Biochemist: The target is a DUF3151 domain-containing protein from Actinomycetes, possibly just one domain of it: MTGENLLGVPPTLLSSDEVGESLSANPTGDAPQSAELEALVRRHPTSSLVWALLSDRAFEAGQILPSYAYARVGYHRGLDALRKGGWRGQGPVPWSHEPNRGVLRSLYALRRAAGAIGENDEVVRLTEFLNGADATAAEAIENEQYAADPATPASSAAPSERL

The starting minibinder is: MTEDERKLAVARAAFRRVLAEVARSPPPDPDDYEDTLEAIHIVLRRELESDESRAEHDAEFDDIHRDLRARIRRRR

Modelled complex:
């Protein structure tokens, strides 16, 4: 993914995601719990968003290895979706297009878990991939996590937690 | 419970979830998911400290991988 040419390559805009629409329609704003996400993944096993959220919950609980496993699946589900949407390994995947957020969240979650387990070559690759897709996505994800879940303090998102 | 036993229980749950969901919606390229399972296997194995825990993890991975290949054959 290094050196992708964003000029002249049209953005990939994924189809609407029932999971994303359902979670966005929730007026409480509470982050879904692991049990709710487990039910969602059974109904929507191709949703990169649900796998990314499972990774988030595992990471917050200090369960670094499960967070890696879930993020890896979300990453591949996201790649499947991008390819179906016309992506050929390069080009923008804008965060501003909400259905794209699942794959961007999975990339972020996988990079986070890879960093926590010392997979530094993967961190470099995933950083290049994420920046090639949308350079603003990581900051957007971090800001949204704080704003979307005031019951989850900033310390619960600390990347230094390990198994 | 030892630390390895806790890690193995957590790893088993994660692998079981991955397998169950792959079976429900097989990927367009099953080699990608075999690579995904292998990557998860290697990472989880590396964190285990005892030979006994690694052997148990290896056996669990072999069972999962065999189940995946069988499900792919049925879905072709």
């Amino acid at each position: 993914m290094t050196g992708e040419n964003l000029l002249g390559v049209p953005p990939t805009l994924l189809s609407s995601d029932e999971v994303g629409e359902s979670l966005s329609a929730n007026p409480t704003g509470d982050a879904p719990q692991s049990a709710e996400l487990e039910a969602l993944v059974r109904r929507h096993p191709t949703s990169s968003l649900v796998w990314a959220l499972l990774s988030d919950r595992a990471f917050e609980a200090g369960q670094i290895l499960p967070s890696y496993a879930y993020a890896r699946v979300g990453y591949h589900r996201g790649l499947d979706a991008l390819r179906k949407g016309g992506w050929r390994g390069q080009g923008p995947v804008p965060w501003s297009h909400e259905p794209n957020r699942g794959v961007l969240r999975s990339l972020y979650a996988l990079r986070r878990a890879a960093g926590a387990i010392g997979e530094n070559d993967e961190v470099v690759r995933l950083t290049e991939f994420l920046n090639g897709a949308d350079a603003t996505a990581a900051e957007a994800i971090e800001n949204e996590q704080y704003a979307a879940d005031p019951a989850t303090p900033a310390s619960s998102a600390a990347p230094s937690e390990r198994l | 419970m030892t630390e390895d036993e806790r890690k193995l229980a957590v790893a088993r749950a994660a692998f079981r979830r991955v397998l169950a969901e792959v079976a429900r919606s097989p990927p367009p390229d099953p080699d990608d998911y075999e690579d995904t399972l292998e990557a998860i296997h290697i990472v989880l194995r590396r964190e285990l400290e005892s030979d006994e825990s690694r052997a148990e993890h290896d056996a669990e991975f072999d069972d999962i991988h065999r189940d995946l290949r069988a499900r792919i054959r049925r879905r072709r």

Structural biologist: Every structure and outcome here is a computed prediction, untested by experiment.

Biochemist: What does Pro27Lys + Glu47Val do to the binder?

Structural biologist: Pro27, in a loop, grazes the target's Arg77 and Asp80, while Glu47, on helix 2, rests against its Leu65. The pair is predicted to diminish binding sharply. No reliable pose emerges to show why, and the starting design remains the incumbent.

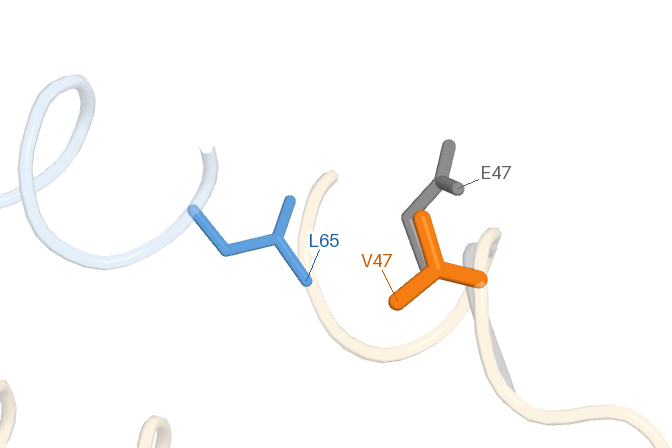
Glu47Val near the target's Leu65, overlaid on the earlier pose, with the old side chain gray, the new one orange and target residues blue. Only one of the repeated predictions is pictured each time, with dashes for its possible hydrogen bonds; only those that persist from model to model count as bonds in the text.

Biochemist: And Glu47Gln + His65Phe?

Structural biologist: Glu47 again starts against the target's Leu65; the binder's His65, on helix 3, has no stable contact. This mutant is predicted to boost binding and becomes the incumbent. Gln47 keeps its contact and Phe65 makes none, while the binder's Arg46 loses a hydrogen bond to the target's Ile117 backbone. Removing a charge beside leucine may help, but either mutation could be responsible.

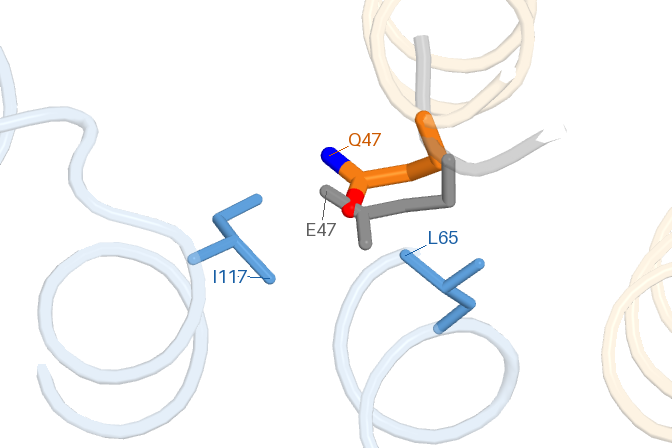
Glu47Gln with the target's Leu65 and Ile117.

Biochemist: What about Glu21Lys + Arg24Ile?

Structural biologist: Both are on helix 1, where Glu21 lies against the target's Arg42 and Trp51, and Arg24 brushes Arg42. Predicted binding falls steeply, so the incumbent stays. There is no dependable pose, though lysine could be repelled by Arg42.

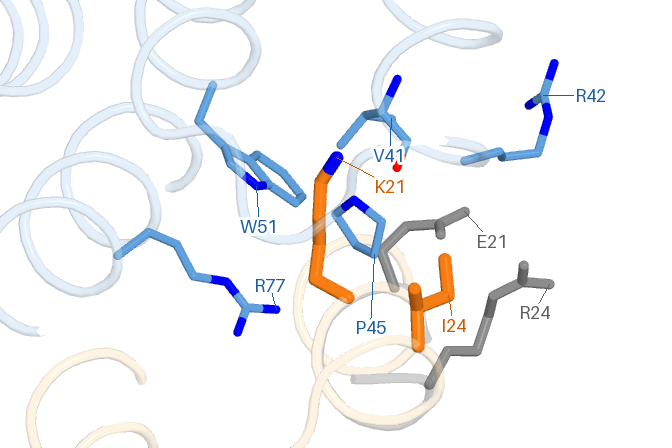
Glu21Lys + Arg24Ile overlaid on the earlier pose, with the target's Val41, Arg42, Pro45, Trp51 and Arg77.

Biochemist: How does Arg17Asn fare?

Structural biologist: Arg17, on helix 1, forms a salt bridge with the target's Glu38. The mutation is predicted to diminish binding greatly and is dropped. The complex has no trustworthy pose; a short, neutral asparagine presumably cannot replace that bridge.

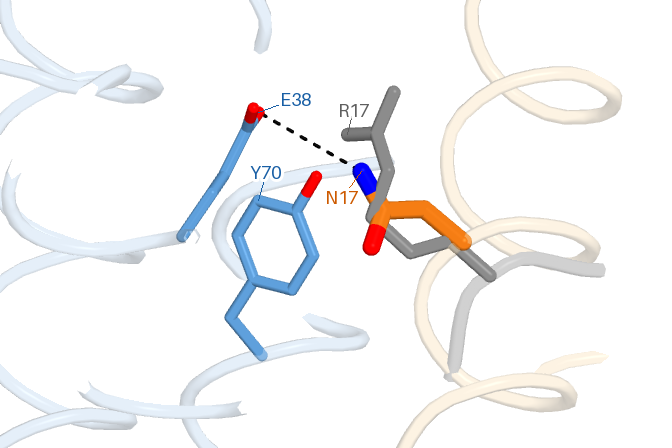
Arg17Asn with the target's Glu38 and Tyr70.

Biochemist: And Asp32Glu?

Structural biologist: Asp32, on helix 2, touches the target's His76 and pairs with its Arg83. Predicted binding is essentially unchanged, and Asp32 stays. Glutamate loses both contacts and sits near the target's like-charged Asp80, suggesting those contacts contribute little.

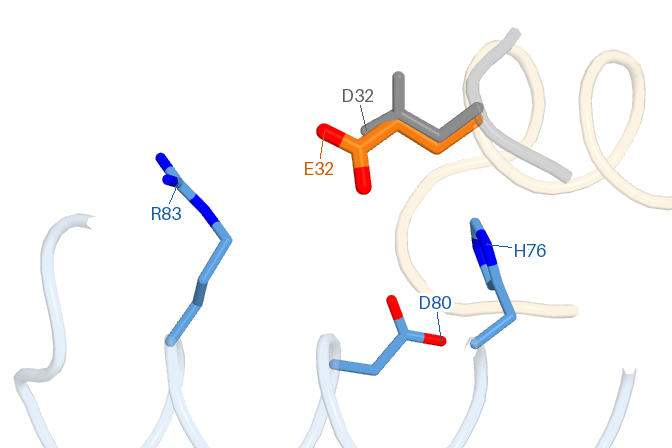
Asp32Glu with the target's His76, Asp80 and Arg83.

Biochemist: What comes of Val10Ala + Tyr33Phe?

Structural biologist: Val10, on helix 1, skims the target's Gln63 and Pro66; Tyr33, on helix 2, leans on its His76. Together they are predicted to boost binding, giving a new incumbent. Ala10 settles against Pro66, Phe33 has no lasting contact, and the binder's Lys7 reaches the target's Leu65, though helix 2 loses some packing. A smaller residue may let helix 1 sit closer, but neither mutation is tested alone.

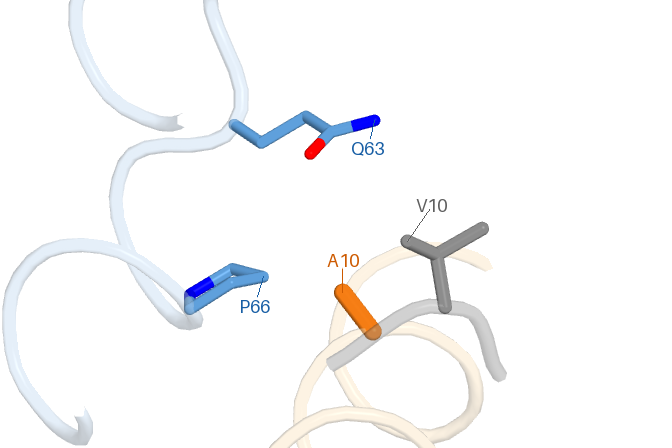
Val10Ala with the target's Gln63 and Pro66.

Biochemist: And Arg17Gly + Phe33Leu?

Structural biologist: Arg17 bridges to the target's Glu38 and lies on its Tyr70; Phe33 has no regular partner. The mutant is predicted to diminish binding and is set aside. Gly17 only grazes Tyr70, Leu33 finds no partner either, and hydrogen bonds to the target's His76 and Arg77 disappear. Losing the Glu38 bridge probably matters, despite a new one between the binder's Asp32 and Arg77.

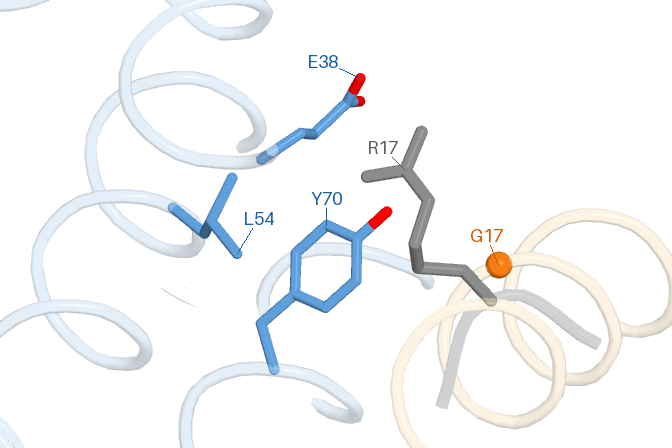
Arg17Gly with the target's Glu38, Leu54 and Tyr70.

Biochemist: What does Arg54Lys do?

Structural biologist: The binder's Arg54, on helix 3, makes no consistent target contact. The prediction is about level, so the incumbent holds. Lysine likewise stays off the target and preserves the charge.

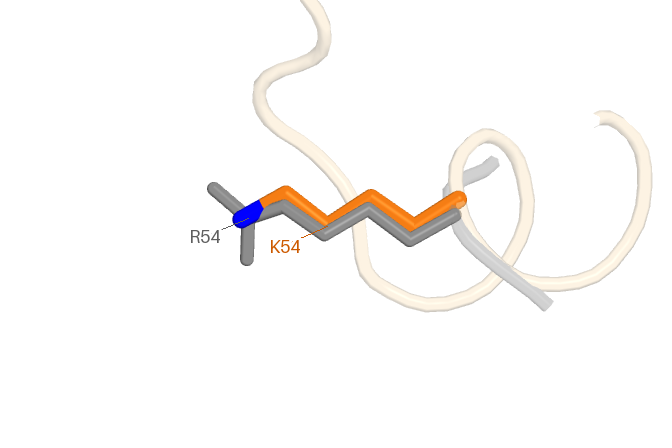
Arg54Lys, with no target residue close enough to draw.

Biochemist: How about Glu21Asp?

Structural biologist: Glu21 fits against the target's Val41, Arg42 and Trp51. Shortening it is predicted to diminish binding, so glutamate stays. Aspartate keeps only Trp51. Since the charge is the same, reach seems to matter.

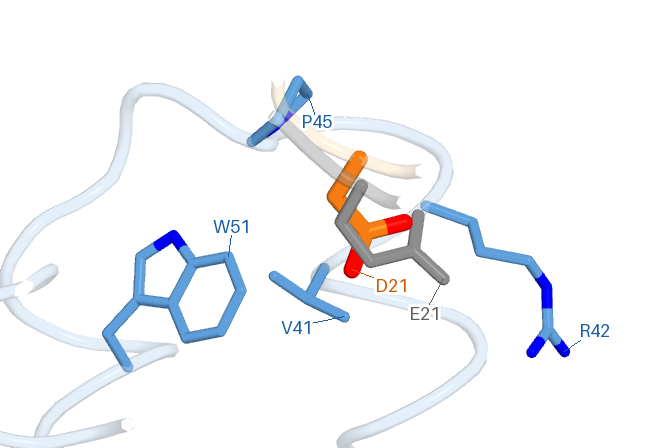
Glu21Asp with the target's Val41, Arg42, Pro45 and Trp51.

Biochemist: And Arg17Ile + Arg24Tyr?

Structural biologist: Arg17 engages the target's Glu38 and Tyr70, and Arg24 hydrogen-bonds to its Arg42 backbone. Binding is predicted to diminish, leaving the incumbent in place. Ile17 contacts the target's Glu38, Trp51 and Tyr70, and Tyr24 lies on Arg42. That packing apparently cannot make up for the lost salt bridge and hydrogen bond.

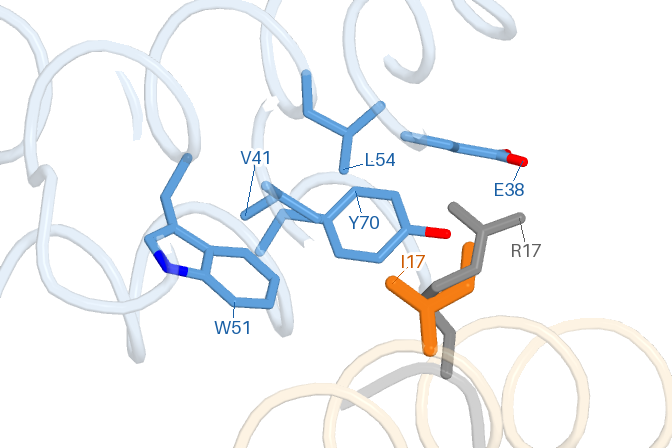
Arg17Ile with the target's Glu38, Val41, Trp51, Leu54 and Tyr70.

Biochemist: What happens with Arg46Gln?

Structural biologist: Arg46, on helix 2, pairs with the target's Glu119. Glutamine is predicted to diminish binding and is not kept. It makes no stable contact, while the binder's Val43 loses Glu119 and its Gln47 loses a hydrogen bond to the target's Ile117 backbone. The arginine probably steadies this end of the helix.

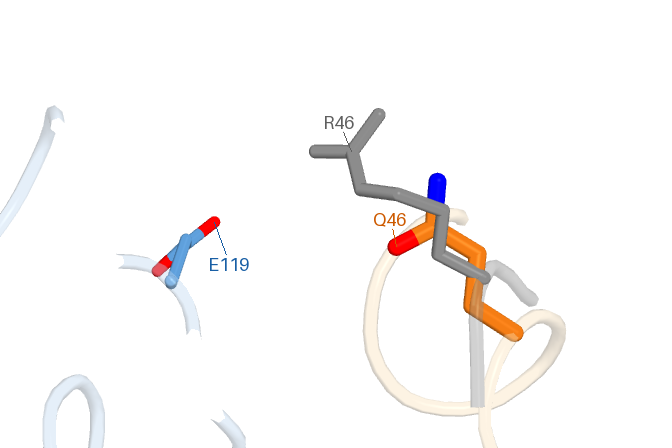
Arg46Gln with the target's Glu119.

Biochemist: And Lys7Arg + Arg24Tyr?

Structural biologist: Lys7, on helix 1, touches the target's Leu65, and Arg24 bonds to its Arg42 backbone. Predicted binding drops, so neither is kept. Arg7 retains Leu65, but Tyr24 merely rests on Arg42. The binder's Glu21 loses Arg42, and its Ser25 loses a backbone hydrogen bond with the target's Arg77. Tyrosine may disturb this corner, though it is never tested alone.

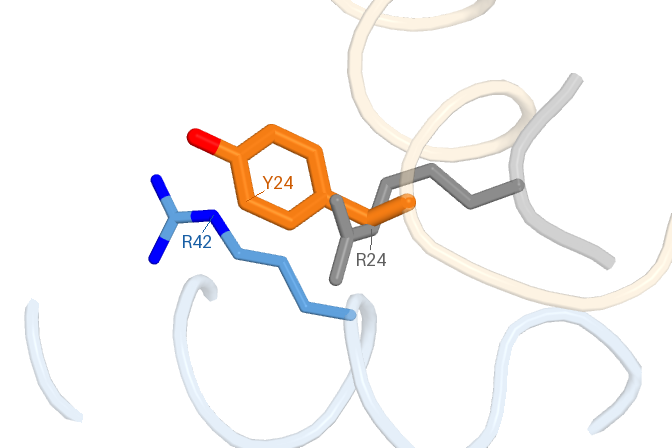
Arg24Tyr with the target's Arg42, the old binder overlaid on the new pose.

Biochemist: What about Glu21Gly + Val43Leu?

Structural biologist: Glu21 meets the target's Val41, Arg42 and Trp51; Val43, on helix 2, meets its Tyr68 and Glu119. A large loss of binding is predicted, and the incumbent stands. No credible pose results. Glycine removes the side chain and may loosen helix 1, but leucine could share the blame.

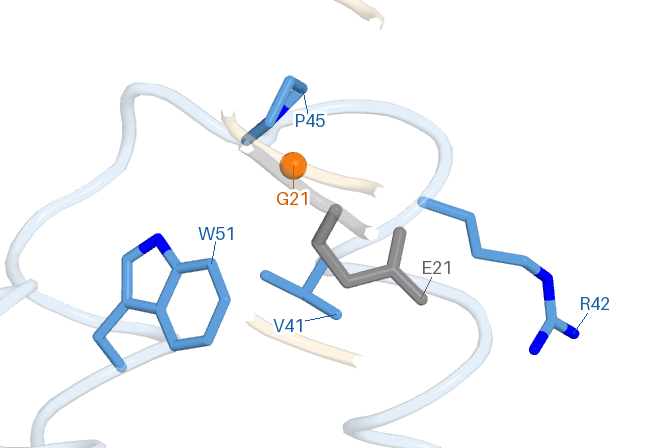
Glu21Gly with the target's Val41, Arg42, Pro45 and Trp51.

Biochemist: And Val43Ile + Gln47Leu?

Structural biologist: Val43 touches the target's Tyr68 and Glu119, while Gln47 touches its Leu65 and Ile117 and bonds to the latter's backbone. The pair is predicted to boost binding and takes over as incumbent. Both new residues meet Leu65, and Ile43 keeps Tyr68. Helix 1 trades contacts: Lys7 now makes a backbone hydrogen bond with the target's Gln63, Ala11 replaces Ala10 against its Pro66, and Phe15 reaches Leu65. A hydrophobic cluster around Leu65 plausibly outweighs the lost hydrogen bond.

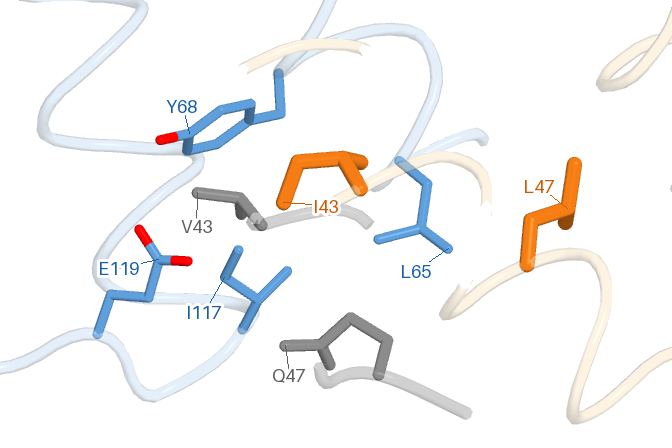
Val43Ile + Gln47Leu with the target's Leu65, Tyr68, Ile117 and Glu119.

Biochemist: What does Phe15Tyr + Leu47Glu do?

Structural biologist: Phe15, on helix 1, covers the target's Leu65, Pro66 and Ala69, and Leu47 also touches Leu65. This is predicted to diminish binding severely and is discarded. Glu47 still reaches Leu65, but Tyr15 has no steady contact and the binder's Ile43 lets go of Leu65. Adding a hydroxyl and a charge likely disrupts the cluster.

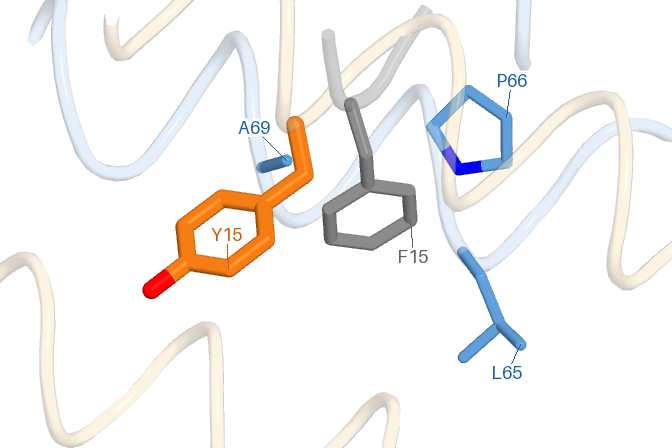
Phe15Tyr with the target's Leu65, Pro66 and Ala69.

Biochemist: And Val22Leu?

Structural biologist: Val22, on helix 1, sits against the target's Val73. Leucine is predicted to boost binding and joins the incumbent. It keeps Val73, while the binder's Val18 gains the target's Ala69. The larger side chain may fill this nonpolar space better.

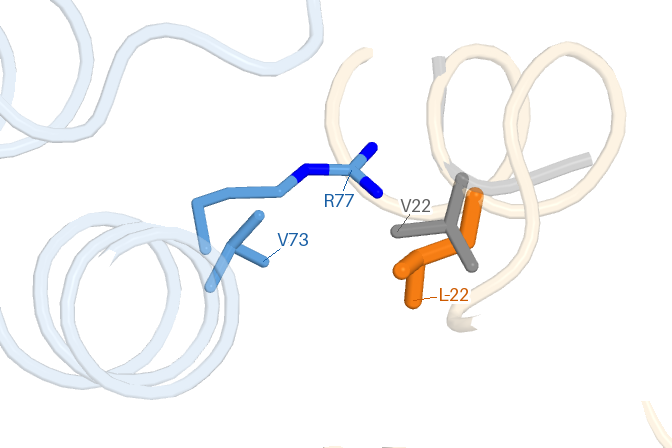
Val22Leu with the target's Val73 and Arg77.

Biochemist: How does Glu21Asp + Leu22Met fare?

Structural biologist: Glu21 now bridges to the target's Arg42 and touches its Trp51; Leu22 contacts its Val73. The mutant is predicted to diminish binding and is dropped. Asp21 keeps Trp51 but pairs with the target's Arg77 instead, and Met22 has no stable contact. Aspartate again seems too short for Arg42, and flexible methionine may fit less snugly.

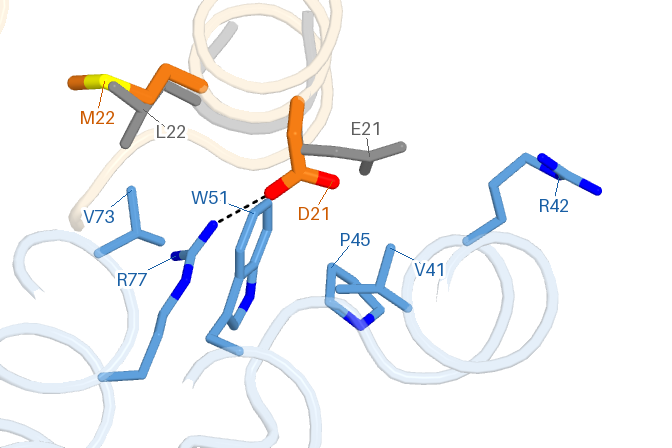
Glu21Asp + Leu22Met with the target's Val41, Arg42, Pro45, Trp51, Val73 and Arg77.

Biochemist: Which design is best overall?

Structural biologist: The one carrying Val10Ala + Val22Leu + Tyr33Phe + Val43Ile + Glu47Leu + His65Phe. It has a confidently modelled interface and is predicted to bind far better than the start: MTEDERKLAAARAAFRRVLAELARSPPPDPDDFEDTLEAIHIILRRLLESDESRAEHDAEFDDIFRDLRARIRRRR

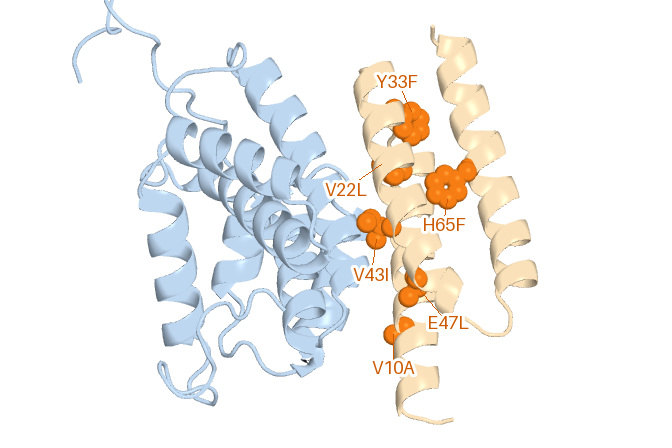
The final complex, target pale blue and binder pale orange, with side chains that differ from the start as orange spheres.

Biochemist: So what does this target want from a binder?

Structural biologist: The predictions favor a hydrophobic center with long charged residues around it. The binder's Phe15, Ile43 and Leu47 surround the target's Leu65, small alanines at 11 and 14 meet its Pro66, Val18 and Ile40 cover its Ala69, and Leu22 suits its Val73. At the edges, they favor Arg17 for the target's Glu38, Glu21 for its Arg42 and Trp51, and Arg46 near its Ile117 and Glu119. The binder's positions 32 and 54 tolerate conservative swaps.

They argue against replacing Arg17 or Arg46 with neutral residues, and against shortening Glu21 or reversing its charge. Tyrosine at 24 and added polarity in the Leu65 cluster also look unfavorable, though those lessons, like the charge reversal, rest on paired mutations.